The target is a DUF7674 family protein from Chitinophaga, and the sequence used may be one domain of it.

Target sequence: MIPDERIPELIRQQLPAFTAACGHSVSKVIHAFMEYTSALVKKGQLQEAGRCFRVAGVLYRNGSGLLKNAIENVYIYGISPLVDTHKQSLQGLLPLPLQQVRIQYHQI

Starting nanobody, numbered sequentially along the chain: QVQLQESGGGLVQAGGSLRLSCAASGSIADIYVLTWYRQAPGKQREWVATMLKSGTTFYASSVEGRFTLSRDNAKNTVYLQMNSLKPEDTAVYYCNLGDADGDYWGQGTQVTVSS

Backbone model:
């Protein structure tokens, strides 16, 4: 399990260019991470975007309930329009547990 | 597919030491978290310690200063050195590797600390 206060450190170790030092809240850190990922997609840096998705998957798998909720409701909610727009290049990069979260949003 | 094998459990007197091993094999992802949990009879599984692939470690407050994680990259093995063992450390110890797609668990190794 990953302590909530260590989430920014884990992200930076995997993604050194992630420099958004958000406040201490999990929700703010995950929002900044979602924006970082979105910027990579818009720049066509899909290898790095895929790495962001794997980091999000690791956070979702190993995080607290608060972190899991932030990945679902902030990260996945925020990146889903881009994944839909770029489906052929991005859909296969999203880890299975996070694809399941997107499916729940789409089934309504 | 990741396989995990724990070893090094046993019976030890209070104040003693044990070193647990978690050997990983198979298709290990580029991003993962390796975690030791423990479960005593009739209790919920408790987080003990975590190592990131980078080598960064975190410990539960109940074990900090007594337990140390280390790694041998040549053997794909993470060690949990347990010093100053107490009867409350008695449990089955499980290693877990969590990547983006799922969890992988070893079968556990029993640690028994007699008073």
């Amino acid at each position: 399990m990953i302590p909530d206060e260590r989430i920014p450190e884990l992200i930076r170790q995997q993604l050194p260019a992630f420099t958004a030092a958000c406040g201490h809240s999990v929700s703010k850190v995950i929002h900044a991470f979602m924006e970082y990922t979105s910027a990579l997609v818009k720049k066509g840096q899909l290898q790095e975007a895929g790495r962001c998705f794997r980091v999000a998957g690791v956070l979702y798998r190993n995080g607290s309930g608060l972190l899991k909720n932030a990945i679902e409701n902030v990260y996945i909610y925020g990146i889903s329009p881009l994944v839909d727009t770029h489906k052929q290049s991005l859909q296969g990069l999203l880890p299975l547990p996070l694809q399941q979260v997107r499916i729940q949003y789409h089934q309504i | 597919q990741v396989q995990l094998q724990e070893s090094g459990g046993g019976l030890v007197q209070a104040g003693g030491s044990l070193r647990l091993s978690c050997a990983a094999s198979g298709s290990i992802a580029d991003i993962y978290v390796l975690t030791w949990y423990r479960q005593a009879p009739g209790k919920q599984r408790e987080w003990v310690a975590t190592m990131l692939k980078s080598g960064t470690t975190f410990y539960a407050s109940s074990v900090e200063g007594r337990f140390t994680l280390s790694r041998d990259n040549a053997k794909n093995t993470v060690y949990l050195q347990m010093n100053s063992l107490k009867p409350e450390d008695t449990a089955v110890y499980y290693c877990n590797l969590g990547d983006a797609d799922g969890d992988y668990w070893g079968q556990g190794t029993q640690v028994t600390v007699s008073s």

Every structure and outcome below is a computational prediction, and no binding has been measured.

## Variant 1: D103E

D103, in the nanobody's CDR3, rests against target R61, and D103E lengthens it while keeping its negative charge. By the model, the variant is more likely to bind, and it becomes the best design so far. E103 lies against the same arginine, so the contacts alone do not explain the gain.

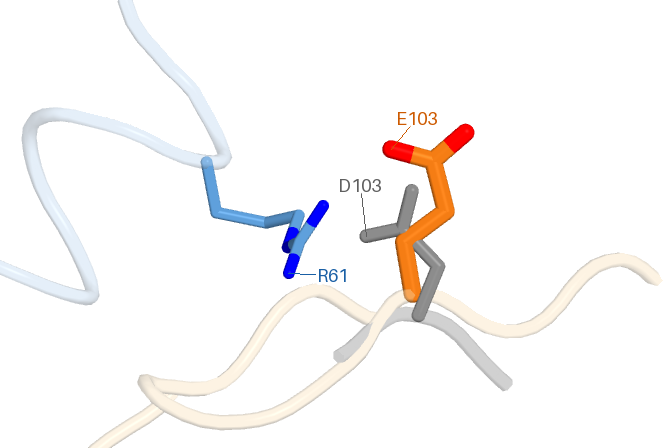
D103E beside target R61, with the old side chain in gray, the new one in orange and target residues in blue. The close-ups each come from a single predicted structure, whose polar contacts are dashed; the discussion ignores those that don't recur across predictions.

## Variant 2: D101N

D101N removes the charge from a CDR3 residue that makes a backbone hydrogen bond with target R61. The model finds this variant much less likely to bind, and it is dropped. No reliable complex is predicted, which leaves the cause of so large a response to a small chemical change unclear.

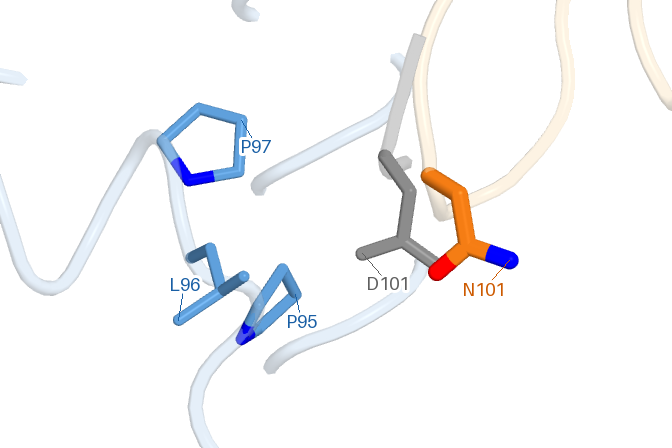
D101N laid onto the earlier design's pose, near target P95, L96 and P97.

## Variant 3: S54N/A100G

S54 in CDR2 hydrogen-bonds to target Q13, while A100 in CDR3 nestles against target R54, G57 and P95. With both mutated, binding is predicted to be far less likely, and the pair is discarded. The model cannot place the nanobody with confidence. Glycine may leave a gap and loosen the loop, but the effect of N54 cannot be separated from this.

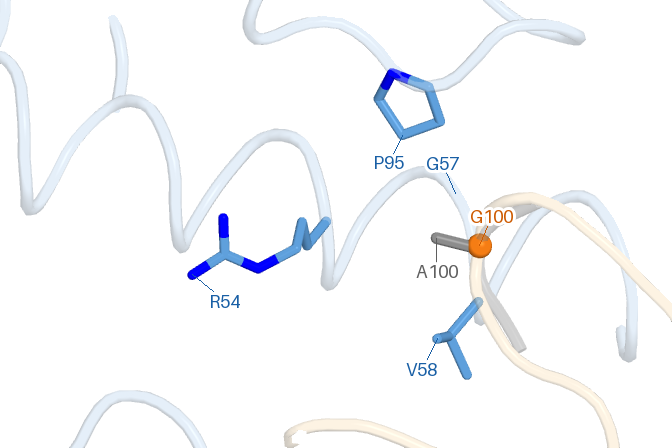
A100G with target R54, G57, V58 and P95.

## Variant 4: I31D/D101I

These mutations exchange hydrophobic and acidic character between two loops. I31 in CDR1 lies against target Q14, R51 and V58, and D101 has its backbone bond to target R61. The modelled chance of binding falls sharply, so neither is kept. The binding geometry becomes uncertain. Burying a carboxylate beside V58 could be costly, although position 101 has already proved sensitive by itself.

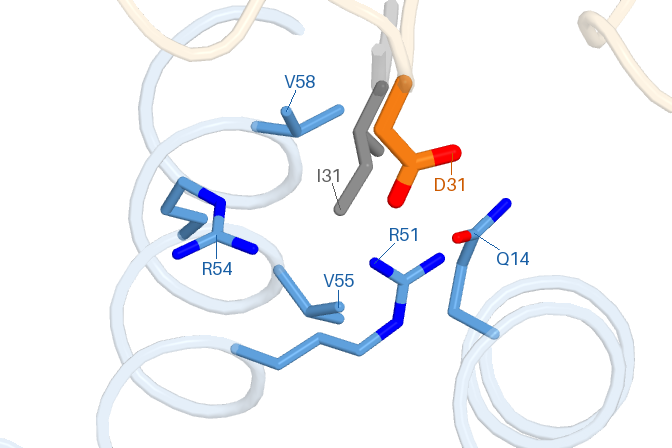
I31D laid onto the earlier design's pose, among target Q14, R51, R54, V55 and V58.

## Variant 5: N96H/D101N

Here D101N, at the residue bonded to target R61, is paired with a mutation of CDR3 residue N96, which only grazes target N62. The model rates the variant more likely to bind, and both mutations are carried forward. N101 keeps the R61 bond, settles against target P95 and hydrogen-bonds to the backbone of target L96. Since D101N alone fared badly, H96 makes the difference in this pairing. It still only brushes N62, so it may act by shaping the loop.

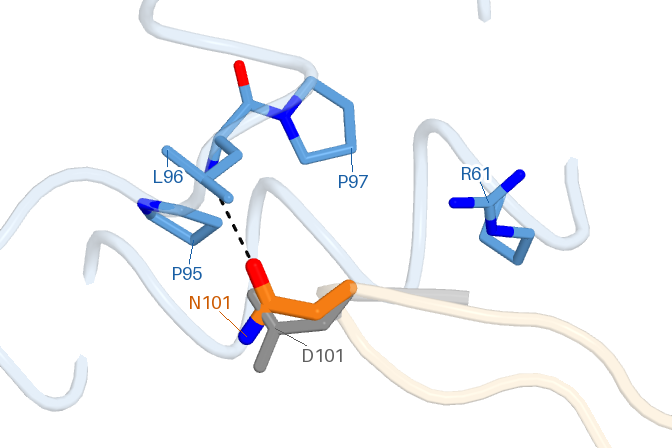
D101N with target R61, P95, L96 and P97.

## Variant 6: D99G

D99G removes a CDR3 side chain that has only slight contact with target G57, V58 and R61. This variant is much less likely to bind, by the model, and is set aside. G99 skims target Q14, R54 and V58, and although E103 gains a salt bridge to R61, N101 loses its backbone bond there. The aspartate may help hold CDR3 in shape.

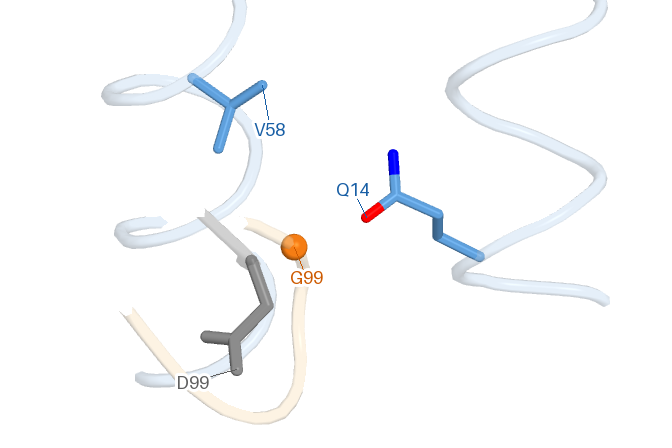
D99G near target Q14 and V58, with the old binder laid onto the new pose.

## Variant 7: D30N/G98Y

D30 in CDR1 forms salt bridges with target R51 and R54, and G98 in CDR3 makes a backbone hydrogen bond with target N62. Mutating them together leaves the nanobody far less likely to bind in the prediction, and neither mutation is retained. No dependable docking emerges. Asparagine gives up the charge that complements the arginines, and tyrosine may crowd a close backbone approach; either could be responsible.

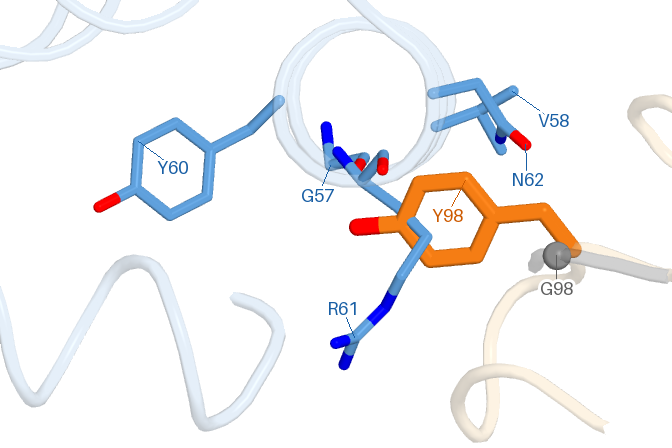
G98Y laid onto the earlier design's pose, near target G57, V58, Y60, R61 and N62.

## Variant 8: H96D/D99N

This variant moves a negative charge within CDR3. H96 lightly touches target N62, as D99 does target G57, V58 and R61. The model judges binding much less likely, and the best design so far stands. D96 has no persistent target contact, and N99 only grazes V58 and R61. N101 and E103 lose their hold on R61, and nanobody T35 loses its bond to the backbone of target M1. These scattered losses suggest a shifted loop, without singling out either mutation.

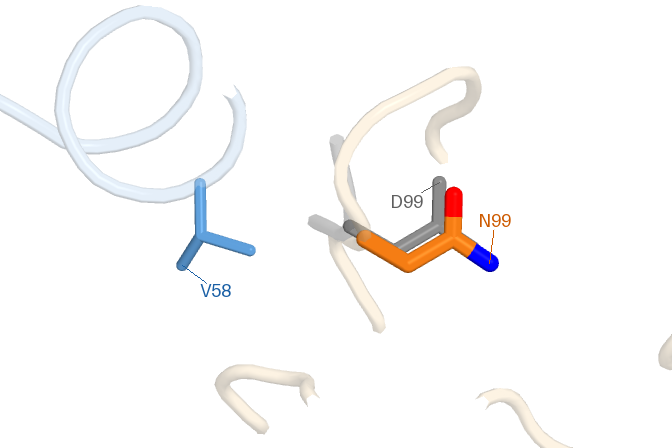
D99N beside target V58.

## Variant 9: L52K

L52K puts a positive charge on the CDR2 residue that sits against target L10. Predicted binding becomes far less likely, so leucine stays. The model finds no convincing arrangement for the complex. Lysine is probably ill suited to a hydrophobic patch that also has target R6 nearby.

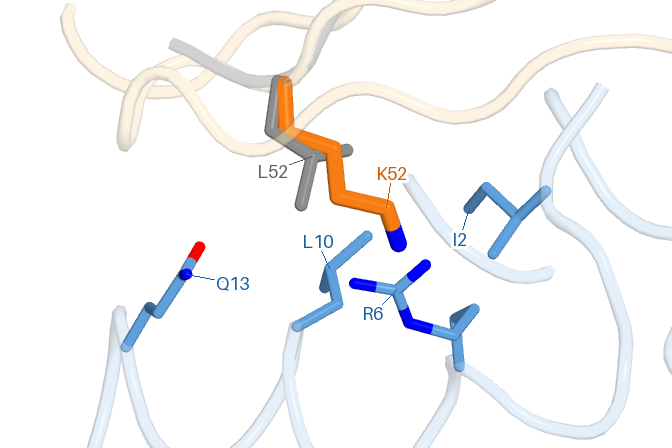
L52K laid onto the earlier design's pose, with target I2, R6, L10 and Q13.

## Variant 10: K53S

The neighboring CDR2 residue, K53, has no lasting contact with the target, and K53S makes it small and neutral. The result is more likely to bind, by the model, and becomes the best design so far. S53 brushes target Q14, and S54 now rests against target Q13. Removing a long, positive side chain may let the loop sit closer to this arginine-rich surface.

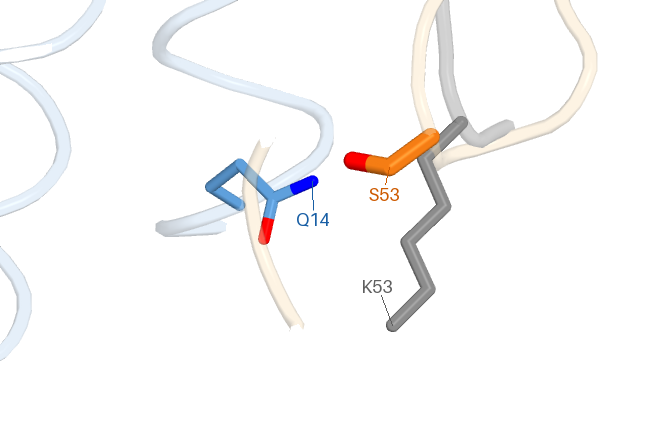
K53S beside target Q14.

## Variant 11: D30W/S53R

Large side chains replace D30, the salt-bridge partner of target R51 and R54, and S53, which grazes target Q14. The model considers this pair much less likely to bind, and it is not kept. W30 lies against the arginines but cannot pair with their charges, R53 finds no stable partner, and I31 trades target R51 for V55. Both mutations make the nanobody more positive, which plausibly disfavors this site, though their shares are unknown.

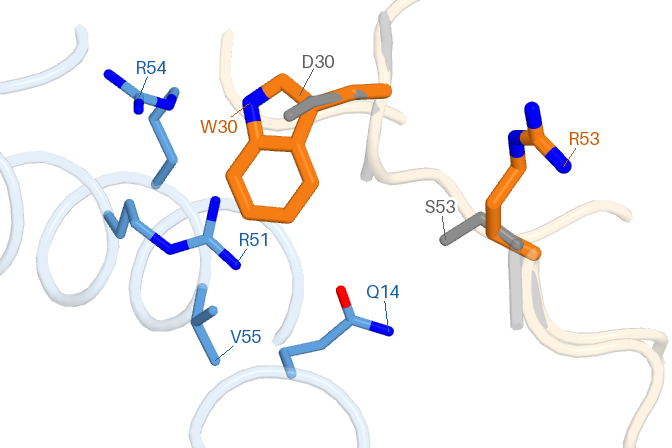
D30W/S53R with target Q14, R51, R54 and V55.

## Variant 12: N101D/E103D

These mutations restore the starting aspartates while retaining H96. N101 hydrogen-bonds with target R61 and the backbone of target L96, and E103 leans on R61. By the model, the variant is about as likely to bind as the best design so far, which keeps its place. D101 loses the L96 bond, but D103 adds a salt bridge to R61, and D99 and G102 gain backbone bonds to it. The gains may offset the loss.

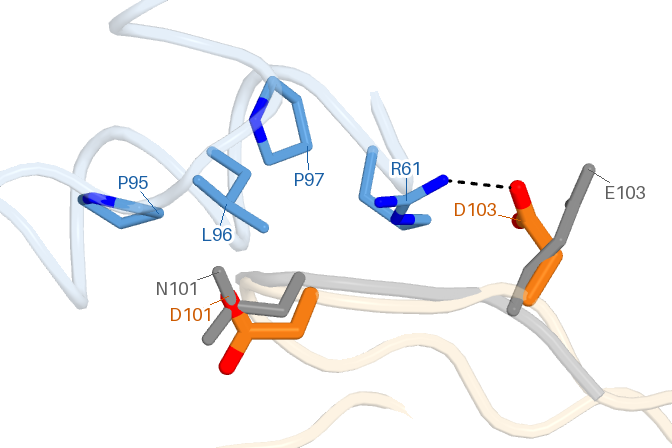
N101D/E103D with target R61, P95, L96 and P97.

## Variant 13: T50W/F58W

In CDR2, T50 hydrogen-bonds to the backbone of target M1, and F58 covers target P3 and R6. With tryptophan at both positions, the nanobody is predicted to be far less likely to bind, and the mutations are dropped. W50 contacts target M1, I2 and P3 without the hydrogen bond, and W58 keeps only R6. Nanobody V33, T35 and framework W47 lose contacts with I2 or M1, although S53 and D99 gain bonds to target Q14 and R61. The added bulk probably displaces the target's N-terminus.

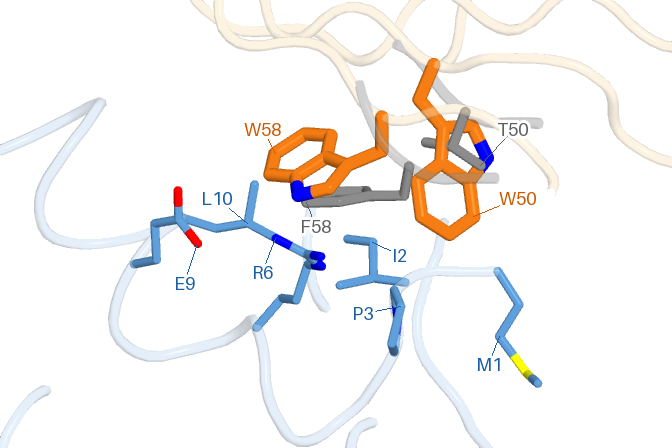
T50W/F58W with target M1, I2, P3, R6, E9 and L10.

## Variant 14: S54Y/G102D

S54 both touches and hydrogen-bonds to target Q13, whereas G102 in CDR3 only skims target R61. Mutating both leaves the modelled likelihood of binding essentially unchanged, and the pair is not adopted. Y54 exchanges the hydrogen bond for contact across target Q13 and Q14. D102 stays peripheral, while E103 gains a salt bridge to R61. Both positions may be tolerant, or the effects may cancel.

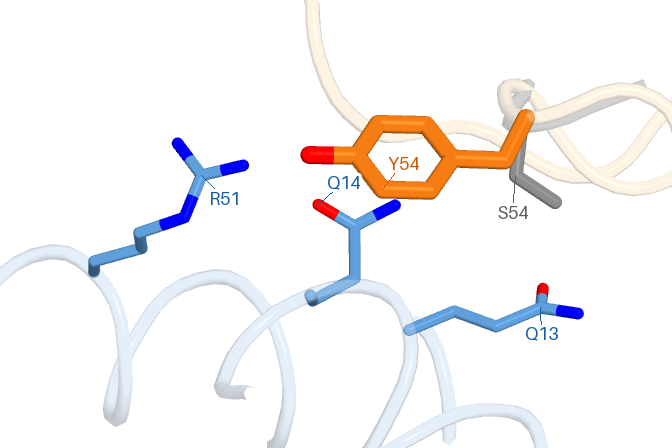
S54Y with target Q13, Q14 and R51.

## Variant 15: G98F

G98F adds an aromatic ring where the CDR3 backbone hydrogen-bonds to target N62. The model makes this variant much less likely to bind, so glycine remains. F98 presses against target V58, R61 and N62, but the backbone bond disappears. V33 also leaves N62, and T35 and T50 lose their bonds to target M1. The ring seems to wedge the partners apart, consistent with the result for D30N/G98Y.

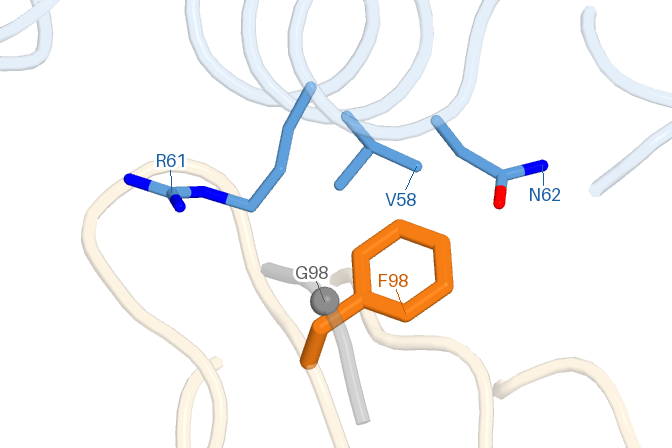
G98F against target V58, R61 and N62.

## Variant 16: L52F/G102D

L52, which contacts target L10, becomes aromatic, and G102, at the edge of target R61, becomes acidic. This combination is less likely to bind, by the model, and is set aside. F52 reaches target I2, L10 and V58, and D102 makes a backbone bond with R61. T56 and F58 also meet L10, and S53 bonds to target Q14, but V33, T35 and W47 lose contacts with target I2 or M1. Loosening the N-terminus may outweigh the gains, though neither mutation is isolated as the cause.

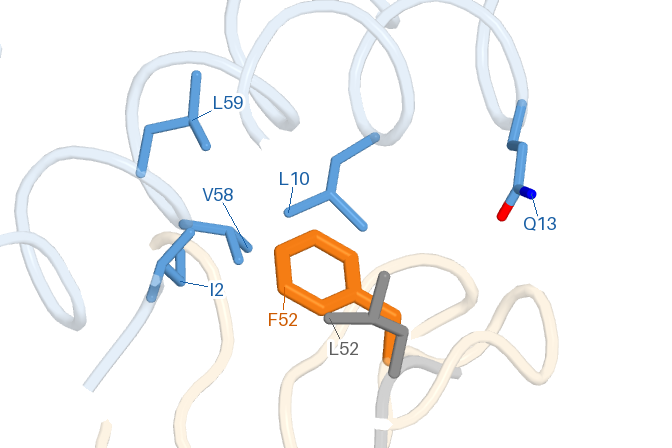
L52F with target I2, L10, Q13, V58 and L59.

## Variant 17: A100R/G102K

Basic residues enter CDR3 at A100, which fits against target R54, G57 and P95, and at G102, which grazes target R61. The prediction is that binding is less likely, and neither is carried forward. The new side chains keep the same neighbors, but D30 loses its salt bridge to R54, and contacts of I31 with target R51 and of nanobody S54 with target Q13 disappear. Repulsion from the target's arginines is a plausible cause.

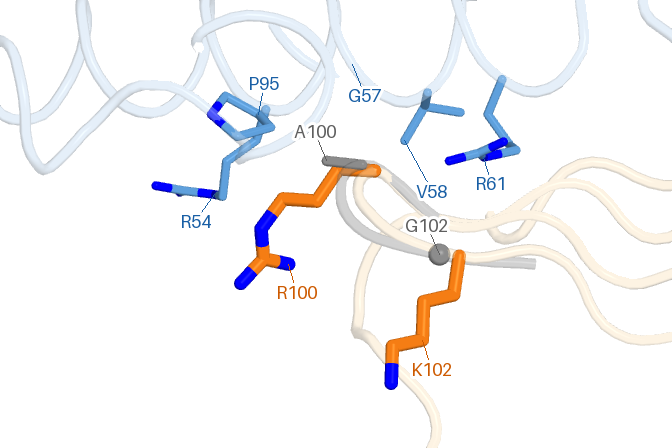
A100R/G102K with target R54, G57, V58, R61 and P95.

## Variant 18: L52F/T56S

L52F, at the residue facing target L10, is now combined with removal of a methyl group from T56, which hydrogen-bonds to target Q13. By the model, the variant is more likely to bind, and both mutations are kept. F52 spans target I2, R6 and L10, while S56 bonds to target E9 as well as Q13. The contacts with target M1 survive. Serine may leave room for the ring, but neither mutation is tested alone, and G102D is also absent this time.

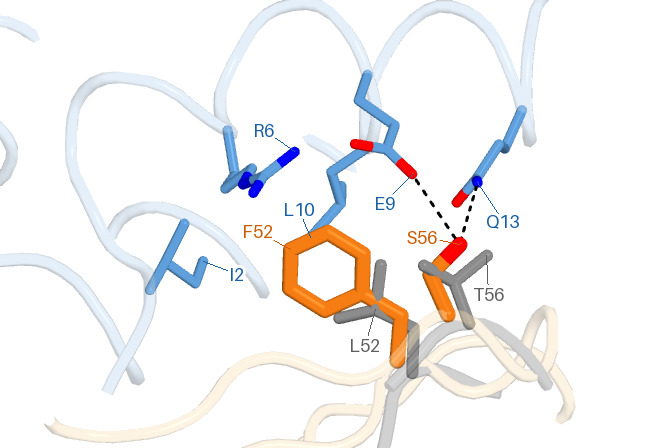
L52F/T56S with target I2, R6, E9, L10 and Q13.

## The final design and the target's preferences

The best design overall is variant 18, carrying L52F/K53S/T56S/N96H/D101N/D103E. Its interface is confidently predicted, and by the model it is much more likely to bind than the starting nanobody.

Final sequence: QVQLQESGGGLVQAGGSLRLSCAASGSIADIYVLTWYRQAPGKQREWVATMFSSGSTFYASSVEGRFTLSRDNAKNTVYLQMNSLKPEDTAVYYCHLGDANGEYWGQGTQVTVSS

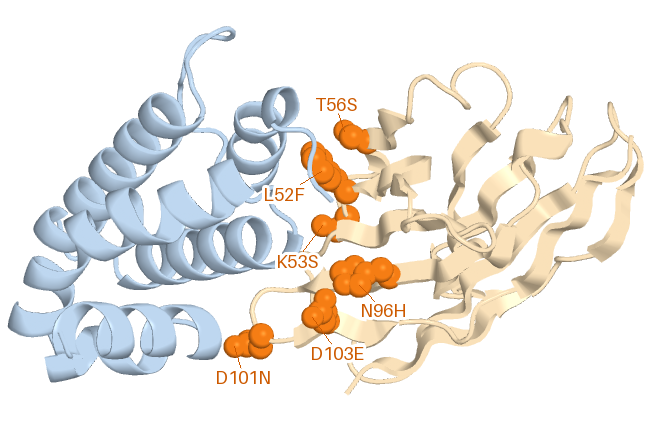
The final complex, with the target in pale blue, the nanobody in pale orange and side chains that differ from the start as orange spheres.

The predictions favor a close fit around the target's N-terminus. Nanobody T35, Y37 and T50 hydrogen-bond to the backbone of M1, while V33, W47 and F58 supply nonpolar surface for M1, I2 and P3. Position 52 suits a hydrophobic side chain over target L10, with phenylalanine favored in combination with S56. Small polar residues at 53, 54 and 56 suit the stretch of target E9, Q13 and Q14, although tyrosine at 54 appears tolerable.

Across the basic part of the site, the model favors an acid at nanobody position 30 for target R51 and R54, a hydrophobic residue at 31 beside target V58, and an acid at 103 for target R61. In CDR3 it favors G98 for the backbone approach to target N62, a small A100 against target G57 and P95, and D99 despite its slight contact. N101, which reaches the backbone of target L96, is favored only alongside H96.

The predictions argue against added positive charge at 52, 53, 100 or 102, an aromatic ring at 98, and tryptophan at 50 and 58 together, although several of these are seen only in pairs. Above all, they disfavor new contacts gained at the cost of those holding target M1 and I2.